Tuning an antibody against a Rhodococcus helix-turn-helix protein

The starting design is an antibody Fv, a heavy and a light variable domain, modelled against an HTH araC/xylS-type domain-containing protein from the Rhodococcus erythropolis group. It sits over a target loop and the neighboring helices. Every structure and binding outcome here is a computer prediction, with nothing measured.

Target: MHLSPRTVQRHFGDGDLTLSALIRRERLIRVRRDLTDVSLRGHSISILAARWCFHDAPAFSRAFKAEFGAAPSEVRNSPDPNARERH

Starting design: VH: QVQLVQSGAEVKKPGASVKVSCKASGYTFTKYLINWVRQAPGQGLEWMGWILPGGGETNYAQKVQGRVTMTADTSTSTAYMDLRSLRSDDTAVYYCARDKDIDDFYSDNVEYVWGQGTTVTVSS VL: DIVMTQTPLSLSVTPGQPASISCKSSQSLLYRPSLAVAYWYLQKPGQPPQLLIYETSKRASGVPDRFSGSGSGTDFTLKISRVEAEDVGIYYCMQKPGSQSTFGQGTKVEIK

Predicted starting complex, target first:
């Protein structure tokens, strides 16, 4: 029949694990925005990561590269960011 | 041997412009921000802005926004600060200073090297 | 407008004694999350400023370990564990709470 509670749960995956990963991904997206913001070029990458609660630099760098396919420094040196960022 | 050498003293009248140069040596000019900071006689330090020489990106202090232009010539490794519509309260020593490497993830080996300063006097 | 307040404005110290300088920003938590870091400079008479501390607590190259920095948010501190004659001059804090940099008004340190 209709949408069951289990069907809804499958669309959003395993709640606790997926939620933690989603929050971490949102924090990584915020660091990426800071890295491409010209007005923030006066701040080190480690300070921009710490702003979003990434205090372990090696772990942050691995997570960032896994999420975006490029190191933080490579993203910072890319051409200017596009005007719209959508999925 | 990182060194910043600035142009000589200037005397200007109100309403004129001044362009101070800052010649860099001993490092990769395009990898570091150059800050400009001024100090009026008997006063503290005032940040004016920075430039990244490689791409020409700038960020200006709000107090001088609209009157200042910072540029760089990578072929001569020279940064410039052009201040327009001078007023008597622009009388100051103007410094250029190298910031940290903007691509340094860990900010290791940060050295802020300062130029010797350029005195600009604005008087009628 | 961000105002940086240093205290004290003047400090007279017996050699070998500690000194402490406070730097407070009028900018509370308007930028969220905050990018609050502090830098500390010493300017000796007739010289350009020299960097002592960057990013709140990191000593610049060649700076003795008697200098230490700490703080967070809007409150930052420079400590000199044992003041020496070569430490005289004017100390400036600077903060970068966002895209702008702002200096404190300075603290003159003298030897008694």
């Amino acid at each position: 029949m209709h949408l069951s509670p289990r069907t809804v749960q499958r669309h959003f995956g395993d709640g606790d694990l997926t939620l933690s990963a989603l929050i971490r991904r949102e924090r990584l997206i915020r660091v990426r925005r800071d890295l491409t913001d010209v007005s923030l070029r006066g701040h080190s990458i480690s300070i921009l990561a710490a702003r979003w609660c990434f205090h372990d630099a090696p772990a942050f760098s691995r997570a960032f590269k896994a999420e975006f396919g490029a190191a933080p420094s490579e993203v910072r040196n890319s051409p200017d960011p596009n005007a719209r960022e959508r999925h | 041997q990182v060194q910043l050498v600035q142009s000589g003293a200037e005397v200007k009248k109100p309403g004129a412009s001044v362009k101070v140069s800052c010649k860099a040596s001993g490092y990769t000019f395009t990898k570091y921000l150059i800050n400009w900071v001024r100090q009026a006689p008997g006063q503290g330090l005032e940040w004016m802005g920075w430039i990244l020489p490689g791409g020409g990106e700038t960020n200006y202090a709000q107090k001088v926004q609209g009157r200042v232009t910072m540029t760089a010539d990578t072929s001569t490794s020279t940064a410039y600060m052009d201040l327009r519509s001078l007023r008597s309260d622009d009388t100051a020593v103007y410094y250029c200073a190298r910031d940290k490497d903007i691509d340094d993830f860990y900010s290791d080996n940060v050295e802020y090297v300062w130029g010797q300063g350029t005195t600009v006097t604005v008087s009628s | 407008d961000i105002v940086m307040t240093q205290t004290p404005l003047s400090l007279s110290v017996t050699p070998g004694q500690p000194a402490s300088i406070s730097c407070k920003s009028s900018q509370s938590l308007l930028y969220r999350p905050s990018l609050a870091v502090a830098y500390w400079y010493l300017q000796k008479p007739g010289q350009p400023p020299q960097l002592l501390i960057y990013e709140t607590s990191k000593r610049a190259s060649g700076v003795p370990d008697r200098f230490s920095g700490s703080g967070s948010g809007t409150d930052f501190t420079l400590k000199i564990s044992r003041v020496e004659a070569e430490d005289v001059g004017i100390y400036y804090c600077m903060q970068k709470p966002g895209s702008q940099s702002t200096f404190g008004q300075g603290t003159k340190v003298e030897i008694k």

Numbering runs sequentially along each chain, without an antibody scheme. The target loop spans Val38 to Ser44. Heavy Trp50 and Glu57 meet its Arg41, heavy Lys100 and light Lys96 hydrogen bond to its backbone at Gly42, and light Glu55 bonds to its Ser44. On the helices, heavy Phe105 lies against target Ile45, Ala57, Phe60 and Pro72, while light CDR1 covers target Ile47, Leu48, Arg51 and Trp52. Each mutant is made from, and compared with, the best design so far, called the incumbent.

Would light E55Y, in CDR2, count as an affinity-maturing change? No, it sharply erodes predicted affinity. The glutamate hydrogen bonds to target Ser44 and rests against Ile47, whereas the tyrosine mutant cannot be placed reliably on the target. A bulky ring may be unable to reproduce that bond in the same space. The starting design remains the incumbent.

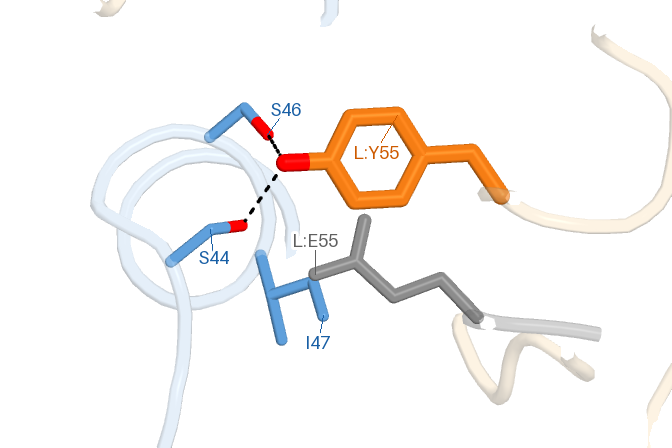
Light E55Y is shown with the old side chain in gray, the new one in orange, and target Ser44, Ser46 and Ile47 in blue. These views use one predicted model apiece and draw its polar contacts as dashes; the text follows the consensus of the predictions, so the two can differ.

Is heavy K100R, in CDR3, likely to hurt the interaction? No, predicted binding stays about the same. The lysine bonds to the backbone of target Gly42 and lies against His43 and Ser44. Arginine only grazes Ser44, and heavy Phe105 loses touch with target Pro72. These losses seem to cost little, for reasons the contacts do not reveal. Heavy Lys100 stays.

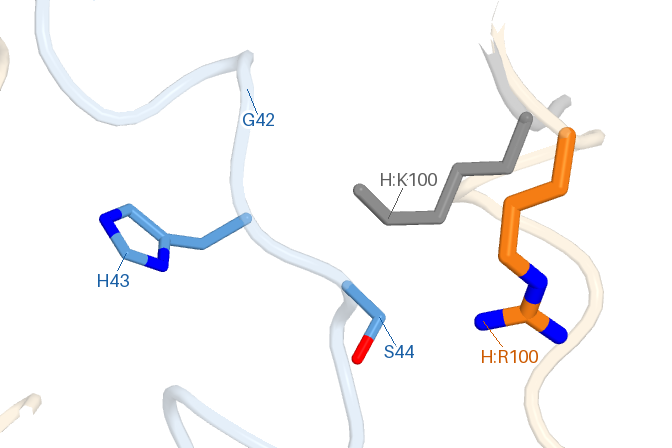
Heavy K100R is shown with target Gly42, His43 and Ser44.

Relative to the incumbent, would heavy E57K, in CDR2, be expected to raise or lower binding? Raise it, and by a large predicted margin. Both side chains touch target Val38, but lysine gives up the glutamate's salt bridge to target Arg41. Heavy Asp103 now forms a salt bridge with that arginine and also gains contact with target Ser73. Removing a competing acid may free Arg41 for a better pairing with heavy CDR3. This mutant becomes the incumbent.

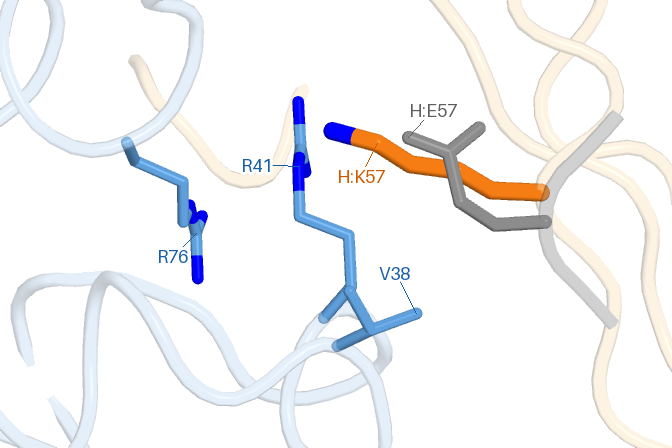
Heavy E57K is shown with target Val38, Arg41 and Arg76.

With heavy Lys57 in place, would light E55Y mature affinity? No, predicted affinity again falls steeply. Light Glu55 still meets target Ser44 and Ile47 in the incumbent, and tyrosine again leaves no dependable binding arrangement. The problem appears independent of the charge at heavy position 57, and the change is dropped.

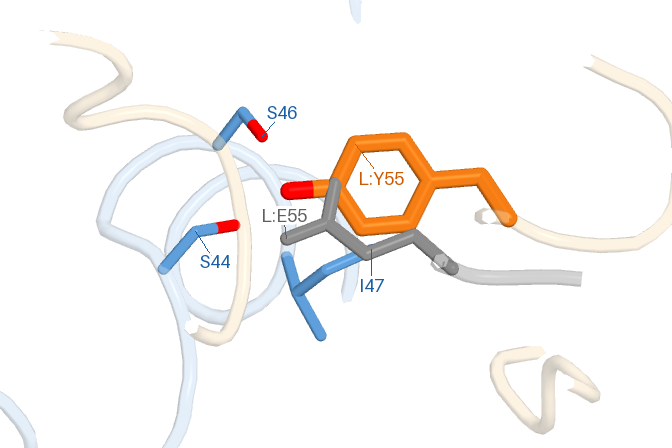
Light E55Y is laid onto the earlier design's pose beside target Ser44, Ser46 and Ile47.

Is light L35I, in CDR1, likely to harm the interaction? Yes, it is predicted to weaken binding. Leucine nestles against target Leu40, His43 and Arg51, and its backbone bonds to His43. Isoleucine still touches His43 and Arg51 but loses Leu40 and the bond, while light Tyr31 also parts from Arg51. The two side chains are isomers, so shape is the likely issue: isoleucine branches closer to the backbone. Leucine stays.

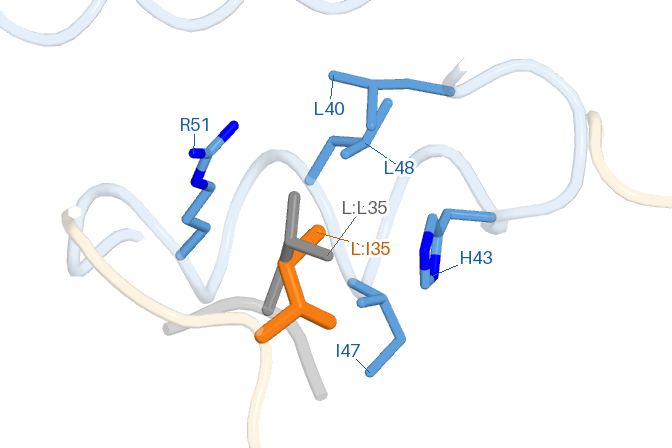
Light L35I is shown with target Leu40, His43, Ile47, Leu48 and Arg51.

Would light V37I, further along CDR1, raise or lower binding? Lower it greatly, according to the prediction. Valine makes a hydrophobic contact with target Ile47, and with isoleucine the antibody's placement becomes uncertain. The change adds just one carbon, which suggests there is little spare room here. The incumbent keeps valine.

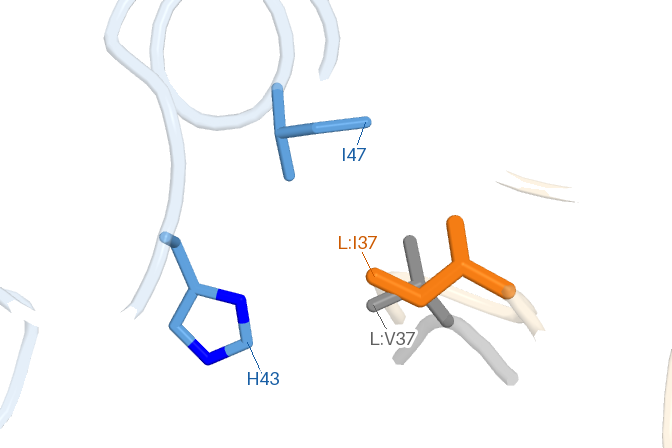
Light V37I is shown with target His43 and Ile47.

Could light K96Q, in CDR3, be an affinity-maturing change? No, computed affinity erodes badly. The lysine donates a hydrogen bond to the backbone of target Gly42, lies along His43 and bonds to it through its own backbone. The glutamine mutant gives no trustworthy complex. Being shorter and neutral, glutamine may hold the Gly42 carbonyl poorly, and it is not kept.

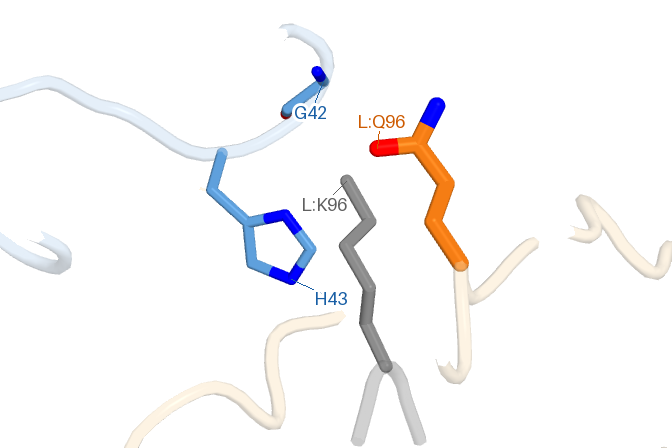
Light K96Q is shown with target Gly42 and His43.

Would heavy Y106N, in CDR3, hurt the interaction with the target? Yes, modelled binding is weaker. Tyrosine covers target Ala57 and Pro58, while asparagine only brushes Pro58. This small nonpolar patch on a helix probably suits a broad ring better than a short polar amide. Tyrosine remains.

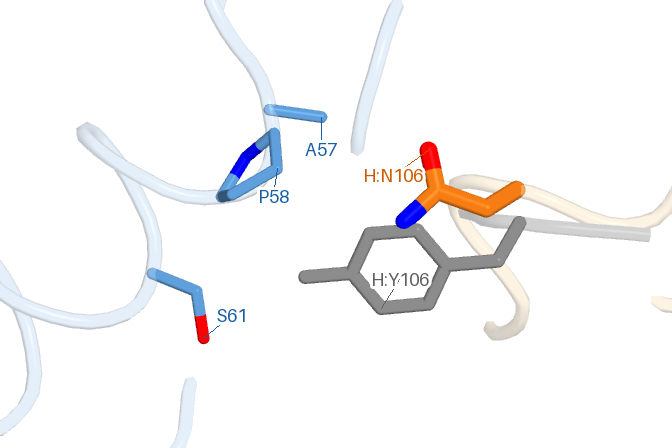
Heavy Y106N is shown with target Ala57, Pro58 and Ser61.

Should light L35V move binding up or down from the incumbent? Down, with a large predicted loss. Valine keeps leucine's contact with target Arg51 but trades Leu40 and His43 for Ala50. Elsewhere, light Arg32 gains a salt bridge to target Asp34, heavy Leu33 meets target Arg41, and heavy Trp50 meets target Val38. Against that, heavy Ile102 leaves Arg41, and heavy Asp103 loses both its Arg41 salt bridge and its contact with target Ser73. The shorter side chain seems to shift the whole interface in a way the new contacts cannot repay. The incumbent stands.

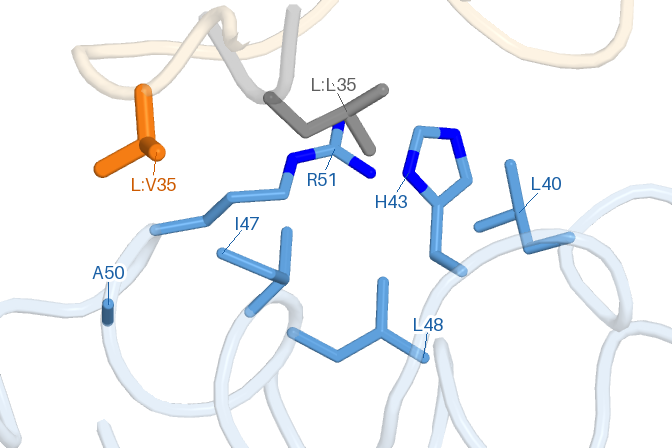
Light L35V is shown with target Leu40, His43, Ile47, Leu48, Ala50 and Arg51.

Would light S99T, in CDR3, mature affinity? No, predicted affinity drops a long way. Serine sits against target Ser39, and the threonine mutant finds no convincing fit. Its extra methyl group may crowd a close approach between the two loops. Serine is retained.

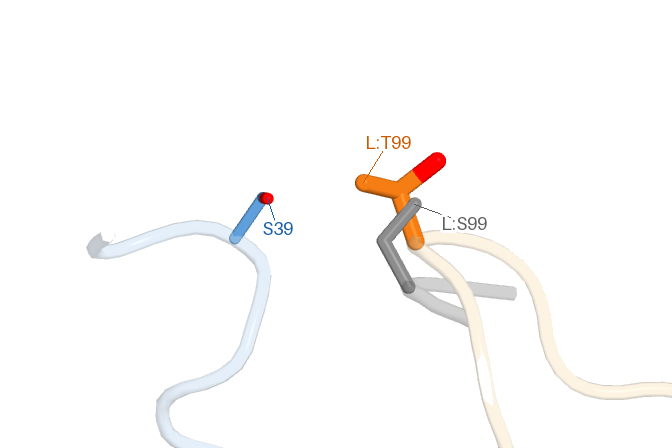
Light S99T is laid onto the earlier design's pose beside target Ser39.

Is light E55Q likely to damage the interaction? Yes, the predicted damage is severe. Glutamine is nearly the size of the glutamate that meets target Ser44 and Ile47, yet this mutant cannot be placed reliably either. Bulk alone therefore cannot explain this position. Both tyrosine and glutamine remove the negative charge, which points to a need for the carboxylate. Glutamate stays.

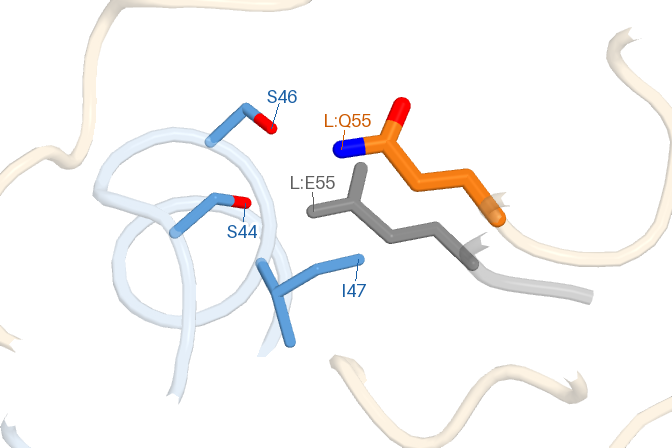
Light E55Q is laid onto the earlier design's pose beside target Ser44, Ser46 and Ile47.

Would light G98N, in CDR3, be expected to raise or lower binding? Lower it, by a wide computed margin. Glycine only skims target Leu40 and His43 in the incumbent, but asparagine leaves the binding geometry unresolved. Such faint contacts do not explain the loss; the loop may depend on glycine's small size or backbone freedom. The change is set aside.

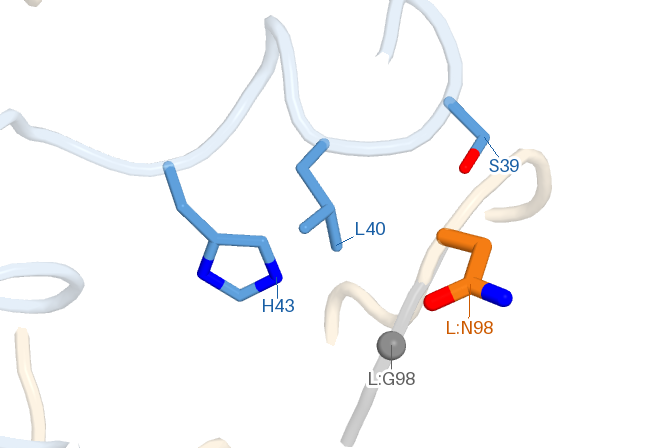
Light G98N is shown with target Ser39, Leu40 and His43.

Does light S99H qualify as affinity maturation? No, it strongly erodes predicted affinity. Where serine rested against target Ser39, histidine yields no well-defined complex. Threonine and histidine differ in chemistry but are both larger than serine, which supports the idea of a tight space. The incumbent is unchanged.

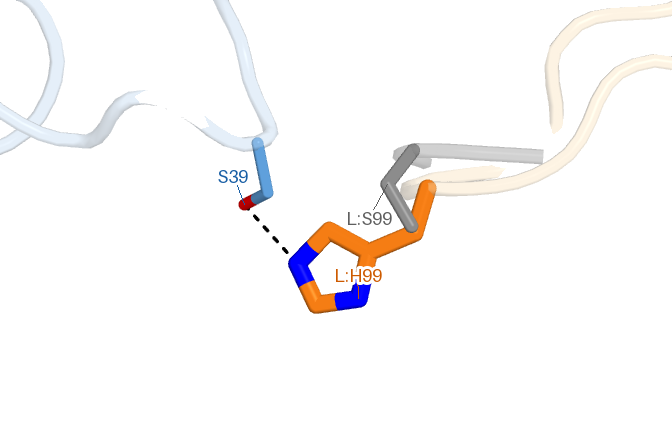
Light S99H is shown with target Ser39.

Might light L35T hurt the interaction? Yes, it is expected to hurt a great deal. Leucine's fit against target Leu40, His43 and Arg51 gives way to an uncertain placement of the whole antibody. Threonine branches early, like isoleucine and valine, and is also short and polar, so it probably lacks the reach and nonpolar surface this spot favors. Leucine stays again.

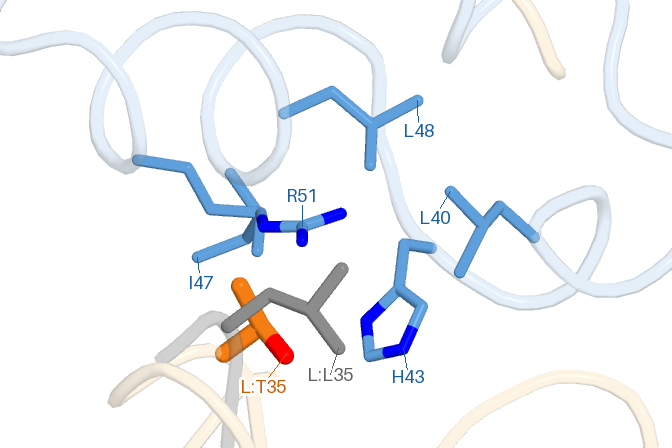
Light L35T is shown with target Leu40, His43, Ile47, Leu48 and Arg51.

Would light G98R strengthen or weaken binding relative to the incumbent? Weaken it drastically, in the prediction. A long, charged side chain replaces the glycine near target Leu40 and His43, and no credible bound arrangement emerges. Neutral asparagine also fares badly, so losing glycine is a likelier cause than adding charge. Glycine is kept.

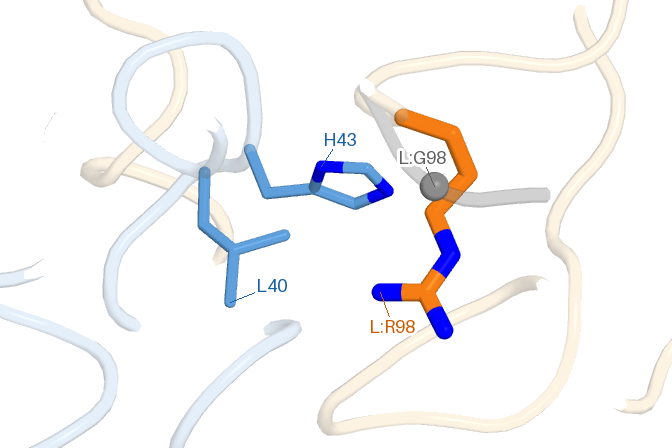
Light G98R is laid onto the earlier design's pose beside target Leu40 and His43.

Would heavy I102Q, in CDR3, count as an affinity-maturing change? Yes, predicted affinity improves. Isoleucine lies against target Arg41, Gly42, Ser44 and Arg76, with backbone hydrogen bonds to Ile45 and Arg76. Glutamine keeps those bonds, rests against His43 and Ser44, and adds hydrogen bonds to the backbone of Gly42 and Ser44. Heavy Leu33 also gains contact with target Arg41. The amide likely helps by satisfying exposed backbone groups that a hydrocarbon can only cover. This mutant becomes the incumbent, with heavy Lys57 carried along.

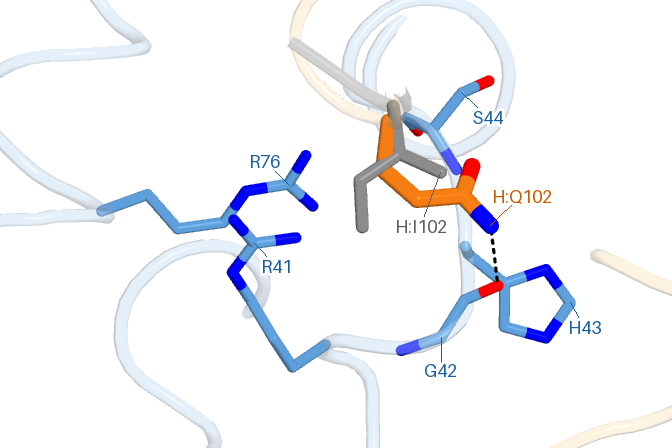
Heavy I102Q is shown with target Arg41, Gly42, His43, Ser44 and Arg76.

Is heavy W50Q, in CDR2, likely to hurt the interaction? Yes, modelled binding is far weaker. Tryptophan lies across target Arg41 and Gly42, whereas glutamine scarcely reaches Gly42. Contacts also vanish between heavy Leu33 and target Arg41, heavy Tyr106 and target Pro58, and light Tyr31 and target Arg51. An indole ring is a good surface for an arginine, and here it may also steady the antibody's orientation. Tryptophan stays.

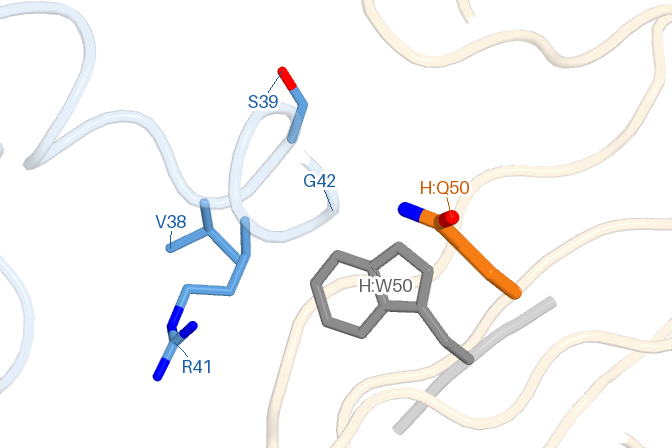
Heavy W50Q is shown with target Val38, Ser39, Arg41 and Gly42.

Would heavy K57N be expected to raise or lower binding? Neither; predicted binding is about unchanged. Asparagine touches target Val38 just as lysine does. Since a neutral residue serves about equally well, the earlier gain here probably owes more to removing glutamate than to adding a positive charge. The incumbent keeps lysine.

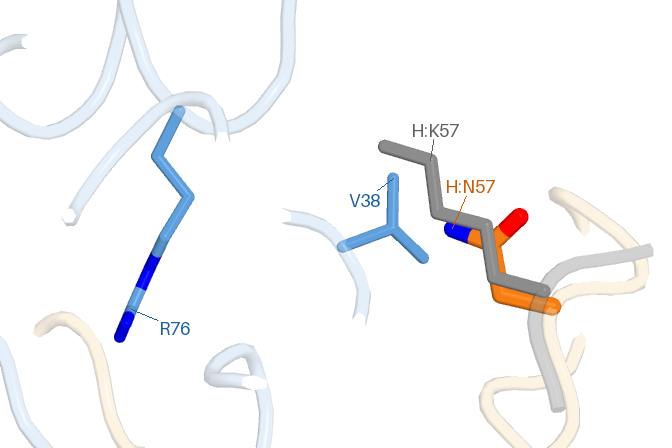
Heavy K57N is shown with target Val38 and Arg76.

The best design overall carries heavy E57K and heavy I102Q, with the light chain unaltered. Its predicted binding is far better than the starting design's, although confidence in the modelled interface is only moderate.

Final design: VH: QVQLVQSGAEVKKPGASVKVSCKASGYTFTKYLINWVRQAPGQGLEWMGWILPGGGKTNYAQKVQGRVTMTADTSTSTAYMDLRSLRSDDTAVYYCARDKDQDDFYSDNVEYVWGQGTTVTVSS VL: DIVMTQTPLSLSVTPGQPASISCKSSQSLLYRPSLAVAYWYLQKPGQPPQLLIYETSKRASGVPDRFSGSGSGTDFTLKISRVEAEDVGIYYCMQKPGSQSTFGQGTKVEIK

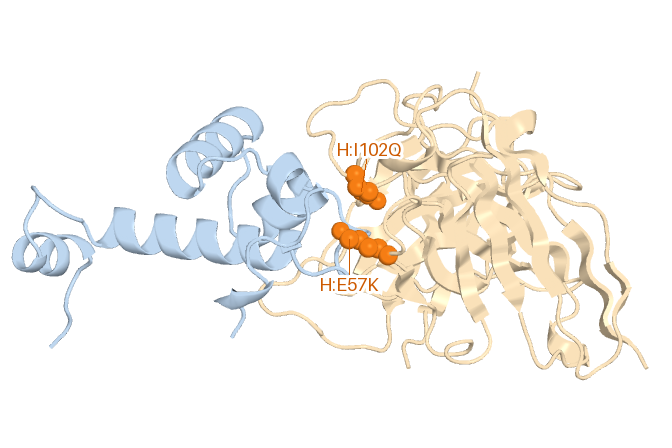
The whole final complex is shown with the target in pale blue, the antibody in pale orange, and the side chains of heavy E57K and I102Q as orange spheres.

The predictions favor a binder that meets the target loop from Val38 to Ser44 with well-placed polar groups: an amide at heavy 102 for the Gly42 and Ser44 backbone, lysine at light 96 for Gly42, and a carboxylate at light 55 for Ser44. Target Arg41 appears best served by the ring of heavy Trp50 and a salt bridge from heavy Asp103, with lysine or asparagine in place of glutamate at heavy 57.

Around that polar center, the predictions favor closely fitted nonpolar surfaces: leucine at light 35 against target Leu40, His43 and Arg51, valine at light 37 against target Ile47, and a ring at heavy 106 over target Ala57 and Pro58. Heavy Phe105 also covers the helices, though no mutant tests it. The changes to avoid are enlarging light Gly98, Ser99 or Val37, neutralizing light Glu55 or Lys96, putting an early-branching side chain at light 35, and trading heavy Trp50 or Tyr106 for a smaller amide. On the light side of this interface, even conservative changes carry a predicted cost.